# Swapping side chains on a nanobody against a HicA toxin

The target is a bacterial HicA family toxin from a type II toxin-antitoxin system.

Target sequence: MPLKPLPYREVKRRLEAAGFGEVSQKGSHVKFAKSTDEGTRTAIVPRHREITIGTLGSILRQAGISVEEFEGL

Starting nanobody, numbered sequentially along the chain: QVQLQESGGGLVQPGGSLRLSCAASGRLSGVQGQSWFRQAPGKEREFVATAFYVTNQLFYADSVQGRFTVSRDNAKNTVYLQMNSLKPEDTAVYYCAIAIRPGRNRYKRYWGQGTQVTVSS

Here is the predicted structure of the unmutated complex.
Amino acid sequence: MPLKPLPYREVKRRLEAAGFGEVSQKGSHVKFAKSTDEGTRTAIVPRHREITIGTLGSILRQAGISVEEFEGL
Amino acid sequence: QVQLQESGGGLVQPGGSLRLSCAASGRLSGVQGQSWFRQAPGKEREFVATAFYVTNQLFYADSVQGRFTVSRDNAKNTVYLQMNSLKPEDTAVYYCAIAIRPGRNRYKRYWGQGTQVTVSS
């Protein structure tokens, strides 16, 4: 299933469902983090009405979430 | 399920201190971490602080860095927000949130009802 552009609020909701939480904000960018036994992963998400497919791909790579996992969130 | 109860809010003069508590009850296994958010009238809820349980890492919004401290008492299932050097712009309802993985699928976030903090001379 291909990625689609999504608003910030939906990307945030899905990252939170995956165990990420907001840990800082600089300007229009929000940093999310998830800590596990294996370490801490972070992803930076722009607070935009629409997050493009390319940006979303980068977010998922940072977060360590596959497209398949993300679409099930 | 999980219930959160915030307490410790009140009226304080600028420069004063308050300590907020968030007592958690219910099914608490699999807790990822605990966060504090706040919402002033007419504004969106904003991030204040997060504590991750596994790594004990702490994160703070820039606006509270150096003034607020998160701590926890696992024996009481309670997390605290110590707020020092309070300013009028810290006036808000403060909410505690907890993220828990109840099963294999995904994390669920639970929220308290909030506690009012008012900083005014």

Nothing here is measured: structures and outcomes alike are computer predictions.

## Round 1: Gln33 and Leu52

With the starting design as the incumbent, glutamine in place of Gly33 plus leucine in place of Phe52 sharply lowers predicted affinity. The binder's Gly33, in CDR1, has no steady contact, while Phe52, in CDR2, rests against target Val23, Ala33, Lys34 and Ser35. The variant finds no reliable pose, and this round cannot separate the two swaps.

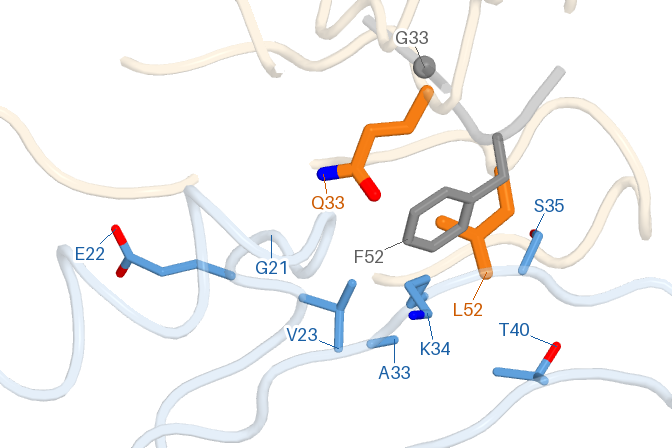
Gln33 and Leu52 near target Val23 and Ala33 to Ser35, with old side chains gray, new ones orange and target residues blue. Throughout, dashed lines are the polar contacts of just the one model drawn; only those that persist from model to model count as bonds in the text.

## Round 2: Glu57

Glutamate in place of Gln57 on the binder: predicted binding about flat versus the incumbent. This CDR2 glutamine hydrogen-bonds to target Ser35 and Thr40, and the similarly shaped glutamate keeps only the Thr40 bond. The bond to Ser35 therefore looks dispensable, but with nothing gained, Gln57 stays.

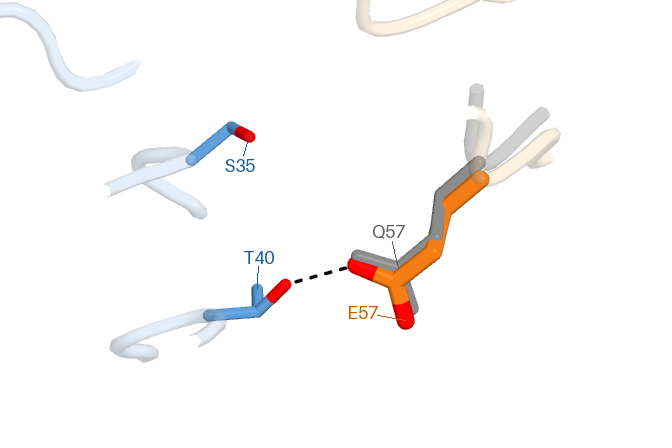
Glu57 beside target Ser35 and Thr40.

## Round 3: Pro109

As I read the prediction, proline in place of Arg109 is a large loss for binding. The CDR3 arginine forms a salt bridge with target Glu16, and the variant cannot be placed with confidence. Proline removes the charge and restricts the backbone, and either could be responsible.

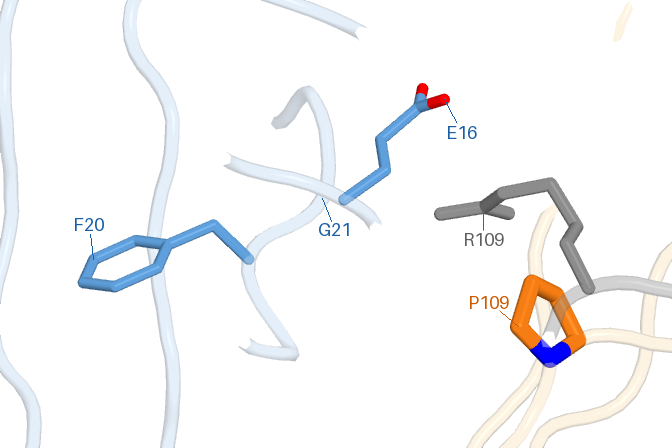
Pro109 overlaid on the incumbent's pose, near target Glu16.

## Round 4: Leu52 and Arg107

Against the incumbent, leucine in place of Phe52 plus arginine in place of Tyr107 lowers predicted affinity. Tyr107, in CDR3, lies over target Ala17, Ala18 and Gly19 at the end of a helix, with a backbone-to-backbone hydrogen bond to Ala17.

The variant docks differently. Arg107 pairs with target Glu10 but sits near the like charges of Arg13 and Arg14, while Leu52 moves to target Glu69, Gly72 and Leu73.

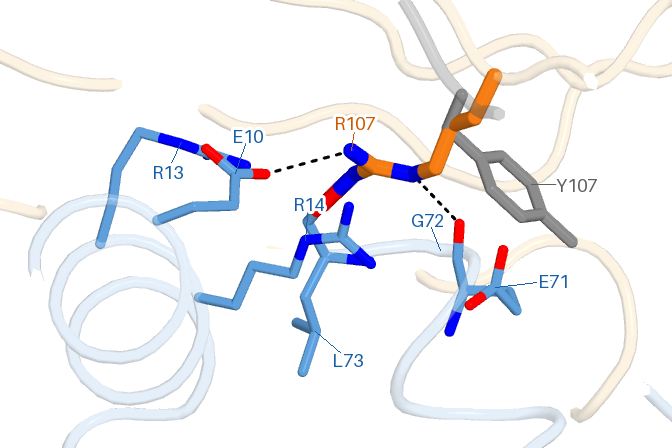
Arg107 near target Glu10, Arg13 and Arg14, with the incumbent overlaid on the variant's pose.

## Round 5: Leu52

Leucine in place of Phe52 alone: predicted binding far down versus the incumbent. No convincing pose emerges. Leucine is still hydrophobic, so the target strands carrying Val23 and Ala33 to Ser35 seem to need something more specific, probably the broad face of the phenyl ring.

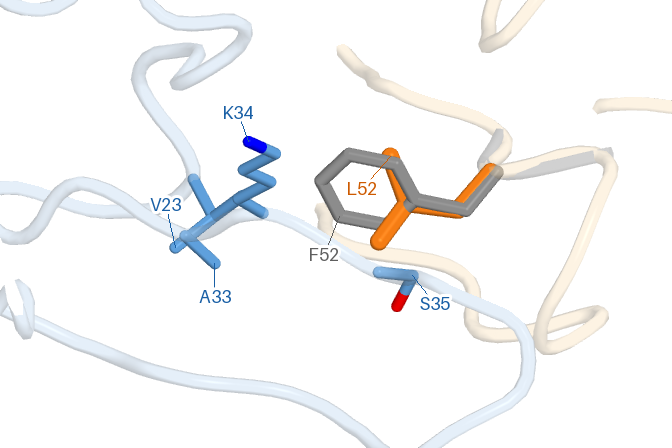
Leu52 overlaid on the incumbent's pose, near target Val23 and Ser35.

## Round 6: Tyr59 and Ser107

The way I see it, tyrosine in place of Phe59 with serine in place of Tyr107 is a large predicted loss. The first swap adds a hydroxyl to a CDR2 ring touching target Val23, and the second removes the ring covering the target's helix end. Either could explain why docking becomes uncertain.

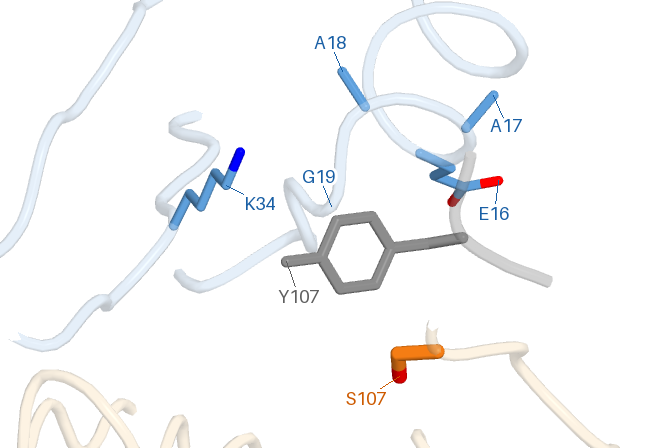
Ser107 overlaid on the incumbent's pose, near target Ala17 to Gly19.

## Round 7: Gly107

With the incumbent as the baseline, glycine in place of Tyr107 greatly lowers predicted affinity. Glycine could in principle keep the backbone bond to target Ala17, yet no dependable pose remains. The side chain's packing probably matters, and glycine may also loosen the loop.

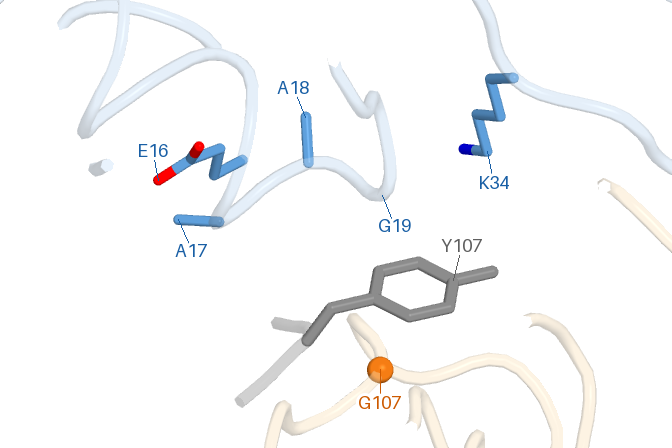
Gly107 overlaid on the incumbent's pose, near target Ala17 to Gly19.

## Round 8: Leu59 and Ser106

Leucine in place of Phe59 and serine in place of Arg106: predicted binding down versus the incumbent. Arg106, in CDR3, touches target Ala17 and Leu73 and hydrogen-bonds to the Gly72 backbone. In the variant's altered pose, the short serine holds no steady contact, and position 59 shifts from target Val23 to Ala33, Lys34 and Ser35.

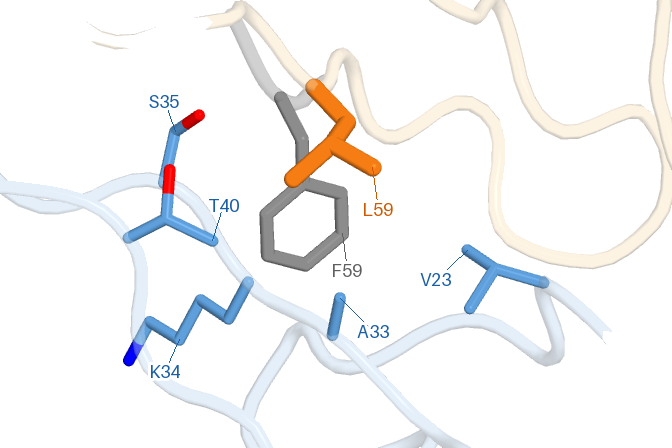
Leu59 near target Ala33 to Ser35, with the incumbent overlaid on the variant's pose.

## Round 9: Tyr52 and Ser54

To my eye, tyrosine in place of Phe52 with serine in place of Val54 is a major loss for modelled binding. Val54 only grazes target Thr36 and Asp37, whereas Phe52 packs extensively. Both swaps make CDR2 more polar, and together they leave the binder without a clear placement.

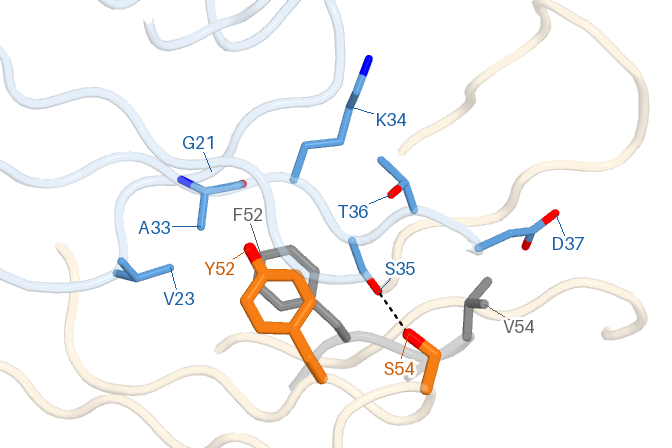
Tyr52 and Ser54 near target Val23 and Ala33 to Asp37.

## Round 10: Tyr52

Relative to the incumbent, tyrosine in place of Phe52 alone sharply lowers predicted affinity. One added hydroxyl is enough to unsettle the pose, even with Val54 intact. Taken with the leucine result, this suggests a site that favors a ring but has no room or partner for a polar tip.

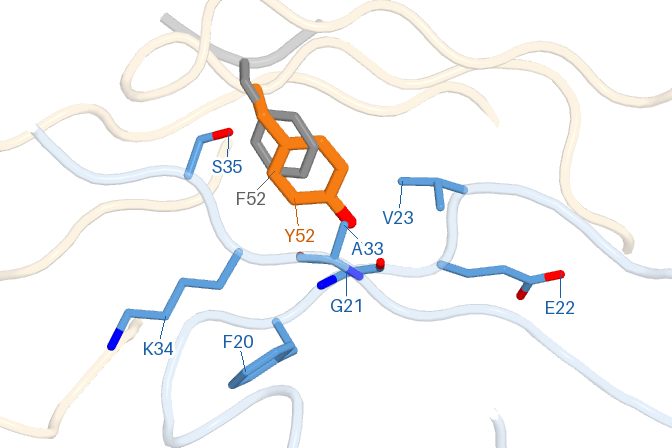
Tyr52 overlaid on the incumbent's pose, near target Gly21, Val23 and Ala33.

## Round 11: Ser59 and Phe107

Serine in place of Phe59 and phenylalanine in place of Tyr107: computed binding far down. Position 59 gives up the ring that meets target Val23, while position 107 loses only a hydroxyl. No trustworthy pose results, and the pairing hides whether Phe107 alone would be tolerated.

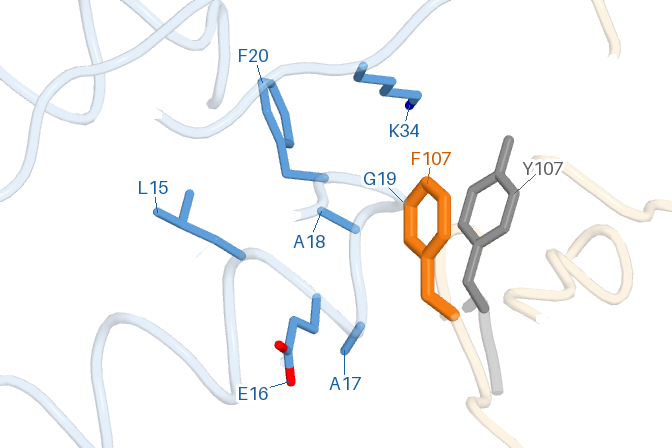
Phe107 overlaid on the incumbent's pose, near target Ala17 to Gly19.

## Round 12: Pro32 and Lys107

I read proline in place of Gln32 with lysine in place of Tyr107 as a large predicted loss. Gln32, in CDR1, hydrogen-bonds to the target backbone at Gly19 and Ser35. Proline cannot donate such bonds, and lysine lacks a flat packing surface, so both may contribute to the unresolved pose.

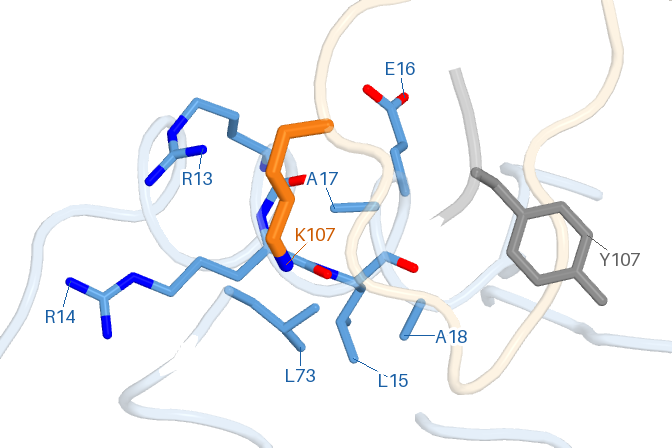
Lys107 overlaid on the incumbent's pose, near target Arg13 to Ala18.

## Round 13: Leu55 and Trp106

Compared with the incumbent, leucine in place of Thr55 plus tryptophan in place of Arg106 greatly lowers expected affinity. Thr55, in CDR2, hydrogen-bonds to target Ser35, as Arg106 does to the backbone of target Gly72. With bulky hydrophobic groups at both positions the model settles on no pose, and neither swap can be singled out.

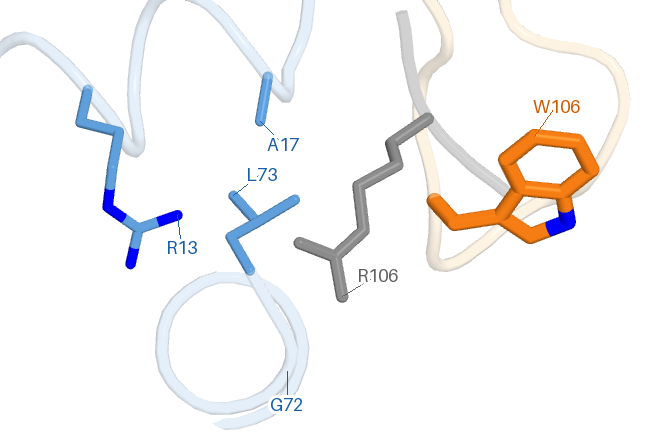
Trp106 near target Arg13, Ala17, Gly72 and Leu73.

## Round 14: Leu107

Leucine in place of Tyr107 on the binder: predicted binding steeply down. As with glycine, there is no reliable complex to inspect. A branched hydrophobic side chain apparently cannot stand in for tyrosine over the target's small Ala17, Ala18 and Gly19. The starting design is still the incumbent.

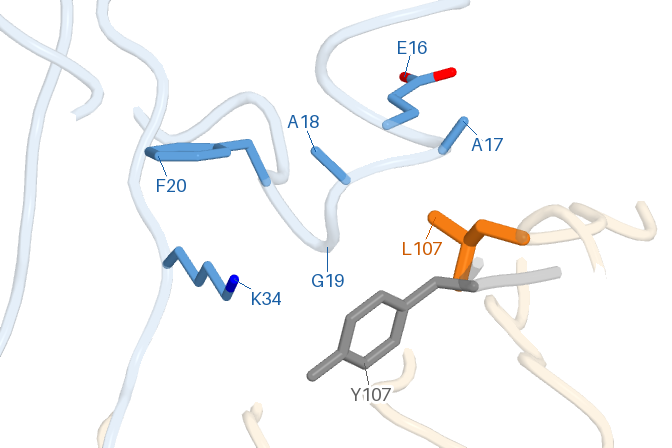
Leu107 near target Ala17 to Gly19 and Lys34.

## Round 15: Gln33 and Ser34

The way I see it, glutamine in place of Gly33 with serine in place of Gln34 is a gain for predicted binding. Neither original CDR1 residue has a steady contact. Gln33 now hydrogen-bonds to the backbone of target Gly19, while Ser34 stays unengaged. Elsewhere, Val54 settles against target Asp37, Arg109 adds packing with target Glu16, and Arg106 is no longer close to the like charge of target Arg13.

The new bond is a plausible contributor, but the credit belongs to the pair. Both swaps carry forward in the new incumbent.

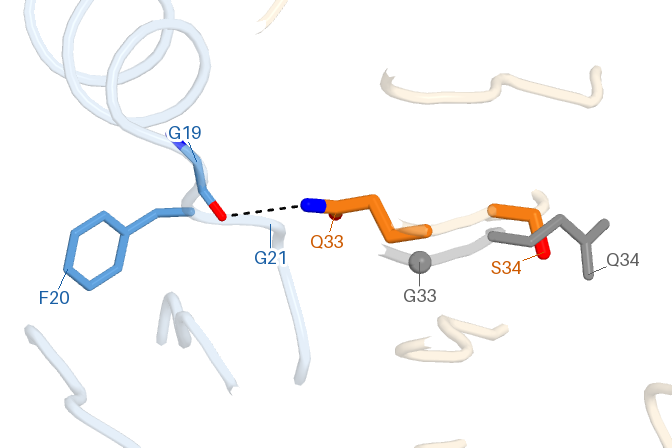
Gln33 and Ser34 near target Gly19, Phe20 and Gly21.

## Round 16: Leu52

With the new incumbent as the baseline, leucine in place of Phe52 lowers predicted affinity. This time a pose survives and shows the likely cost: leucine touches target Ser35 but loses Val23, Ala33 and Lys34. The binder's nearby Val54 and Thr55 shift their contacts, and Thr55 gives up its hydrogen bond to Ser35. Phe52 stays.

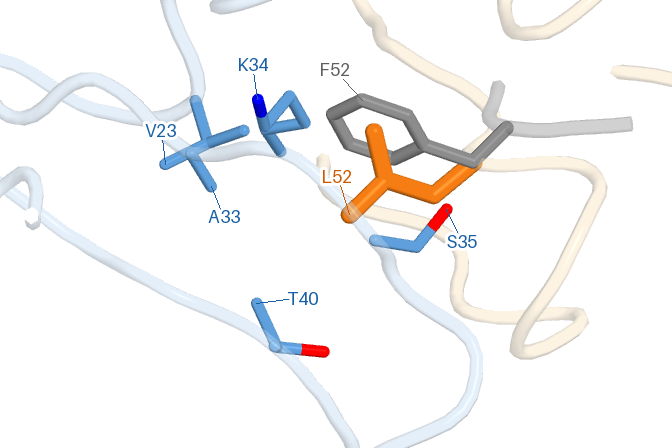
Leu52 near target Val23 and Ala33 to Ser35.

## Round 17: Leu52 and Asn107

Leucine in place of Phe52 and asparagine in place of Tyr107: predicted binding far down versus the incumbent. Leu52 again keeps only target Ser35. Where Tyr107 covers target Ala17 to Gly19 and Lys34, asparagine touches Gly19 and trades the backbone bond with Ala17 for a bond to the Ala18 backbone. The drop exceeds that of Leu52 alone, suggesting the new bond cannot repay the lost contacts.

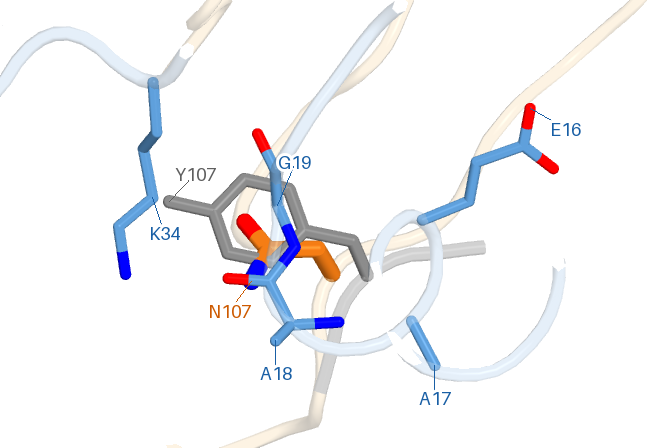
Asn107 near target Ala17 to Gly19 and Lys34.

## Round 18: Gly105

As I read it, glycine in place of Asn105 is a gain for predicted binding. Neither residue at this CDR3 position steadily touches the target, so contacts do not explain the result. Glycine may ease the loop's shape beside the binder's Arg106 and Tyr107, but that is conjecture. The swap is kept.

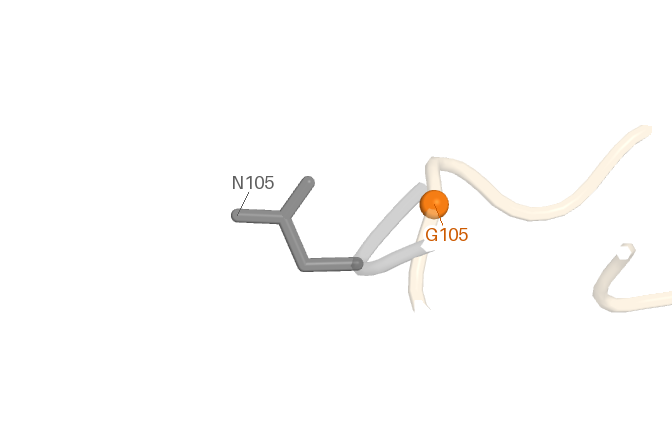
Gly105, with no target residue close enough to draw.

## The design with Gln33, Ser34 and Gly105

The best design carries these three swaps. It is predicted to bind far better than the start, though the modelled interface is only moderately confident.

Final sequence: QVQLQESGGGLVQPGGSLRLSCAASGRLSGVQQSSWFRQAPGKEREFVATAFYVTNQLFYADSVQGRFTVSRDNAKNTVYLQMNSLKPEDTAVYYCAIAIRPGRGRYKRYWGQGTQVTVSS

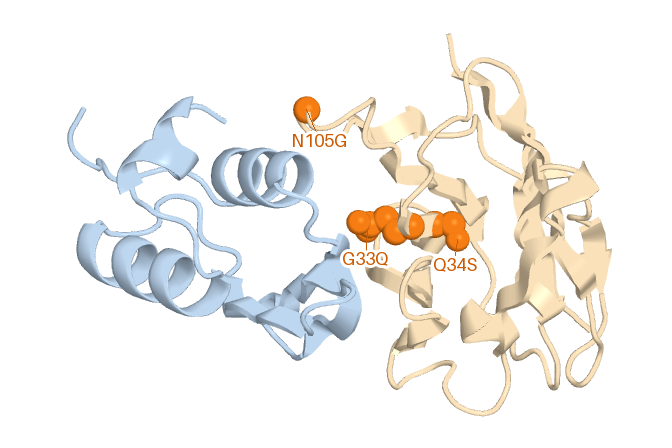
The final complex, with the target pale blue, the binder pale orange and the changed side chains as orange spheres.

## What this target wants

The predictions favor two aromatic anchors on the binder: Phe52 against the target's strands around Val23 and Ala33 to Ser35, and Tyr107 across its helix end at Ala17 to Gly19. They also favor keeping Arg109 opposite target Glu16, although proline is the only alternative tried.

The binder's Phe59 adds hydrophobic packing, and Thr55 and Arg106 add hydrogen bonds, but these change only in paired swaps, so their individual worth is uncertain. Position 57 accepts glutamine or glutamate. Framework contacts, including Phe47 on target Glu22 to Ser24 and Asp62 with target Lys26, go untested.

The models argue against leucine or tyrosine at 52, against giving up the ring at 107, and against proline at 109. The predicted gains come from positions that begin without steady contacts: glutamine at 33 together with serine at 34, and glycine at 105.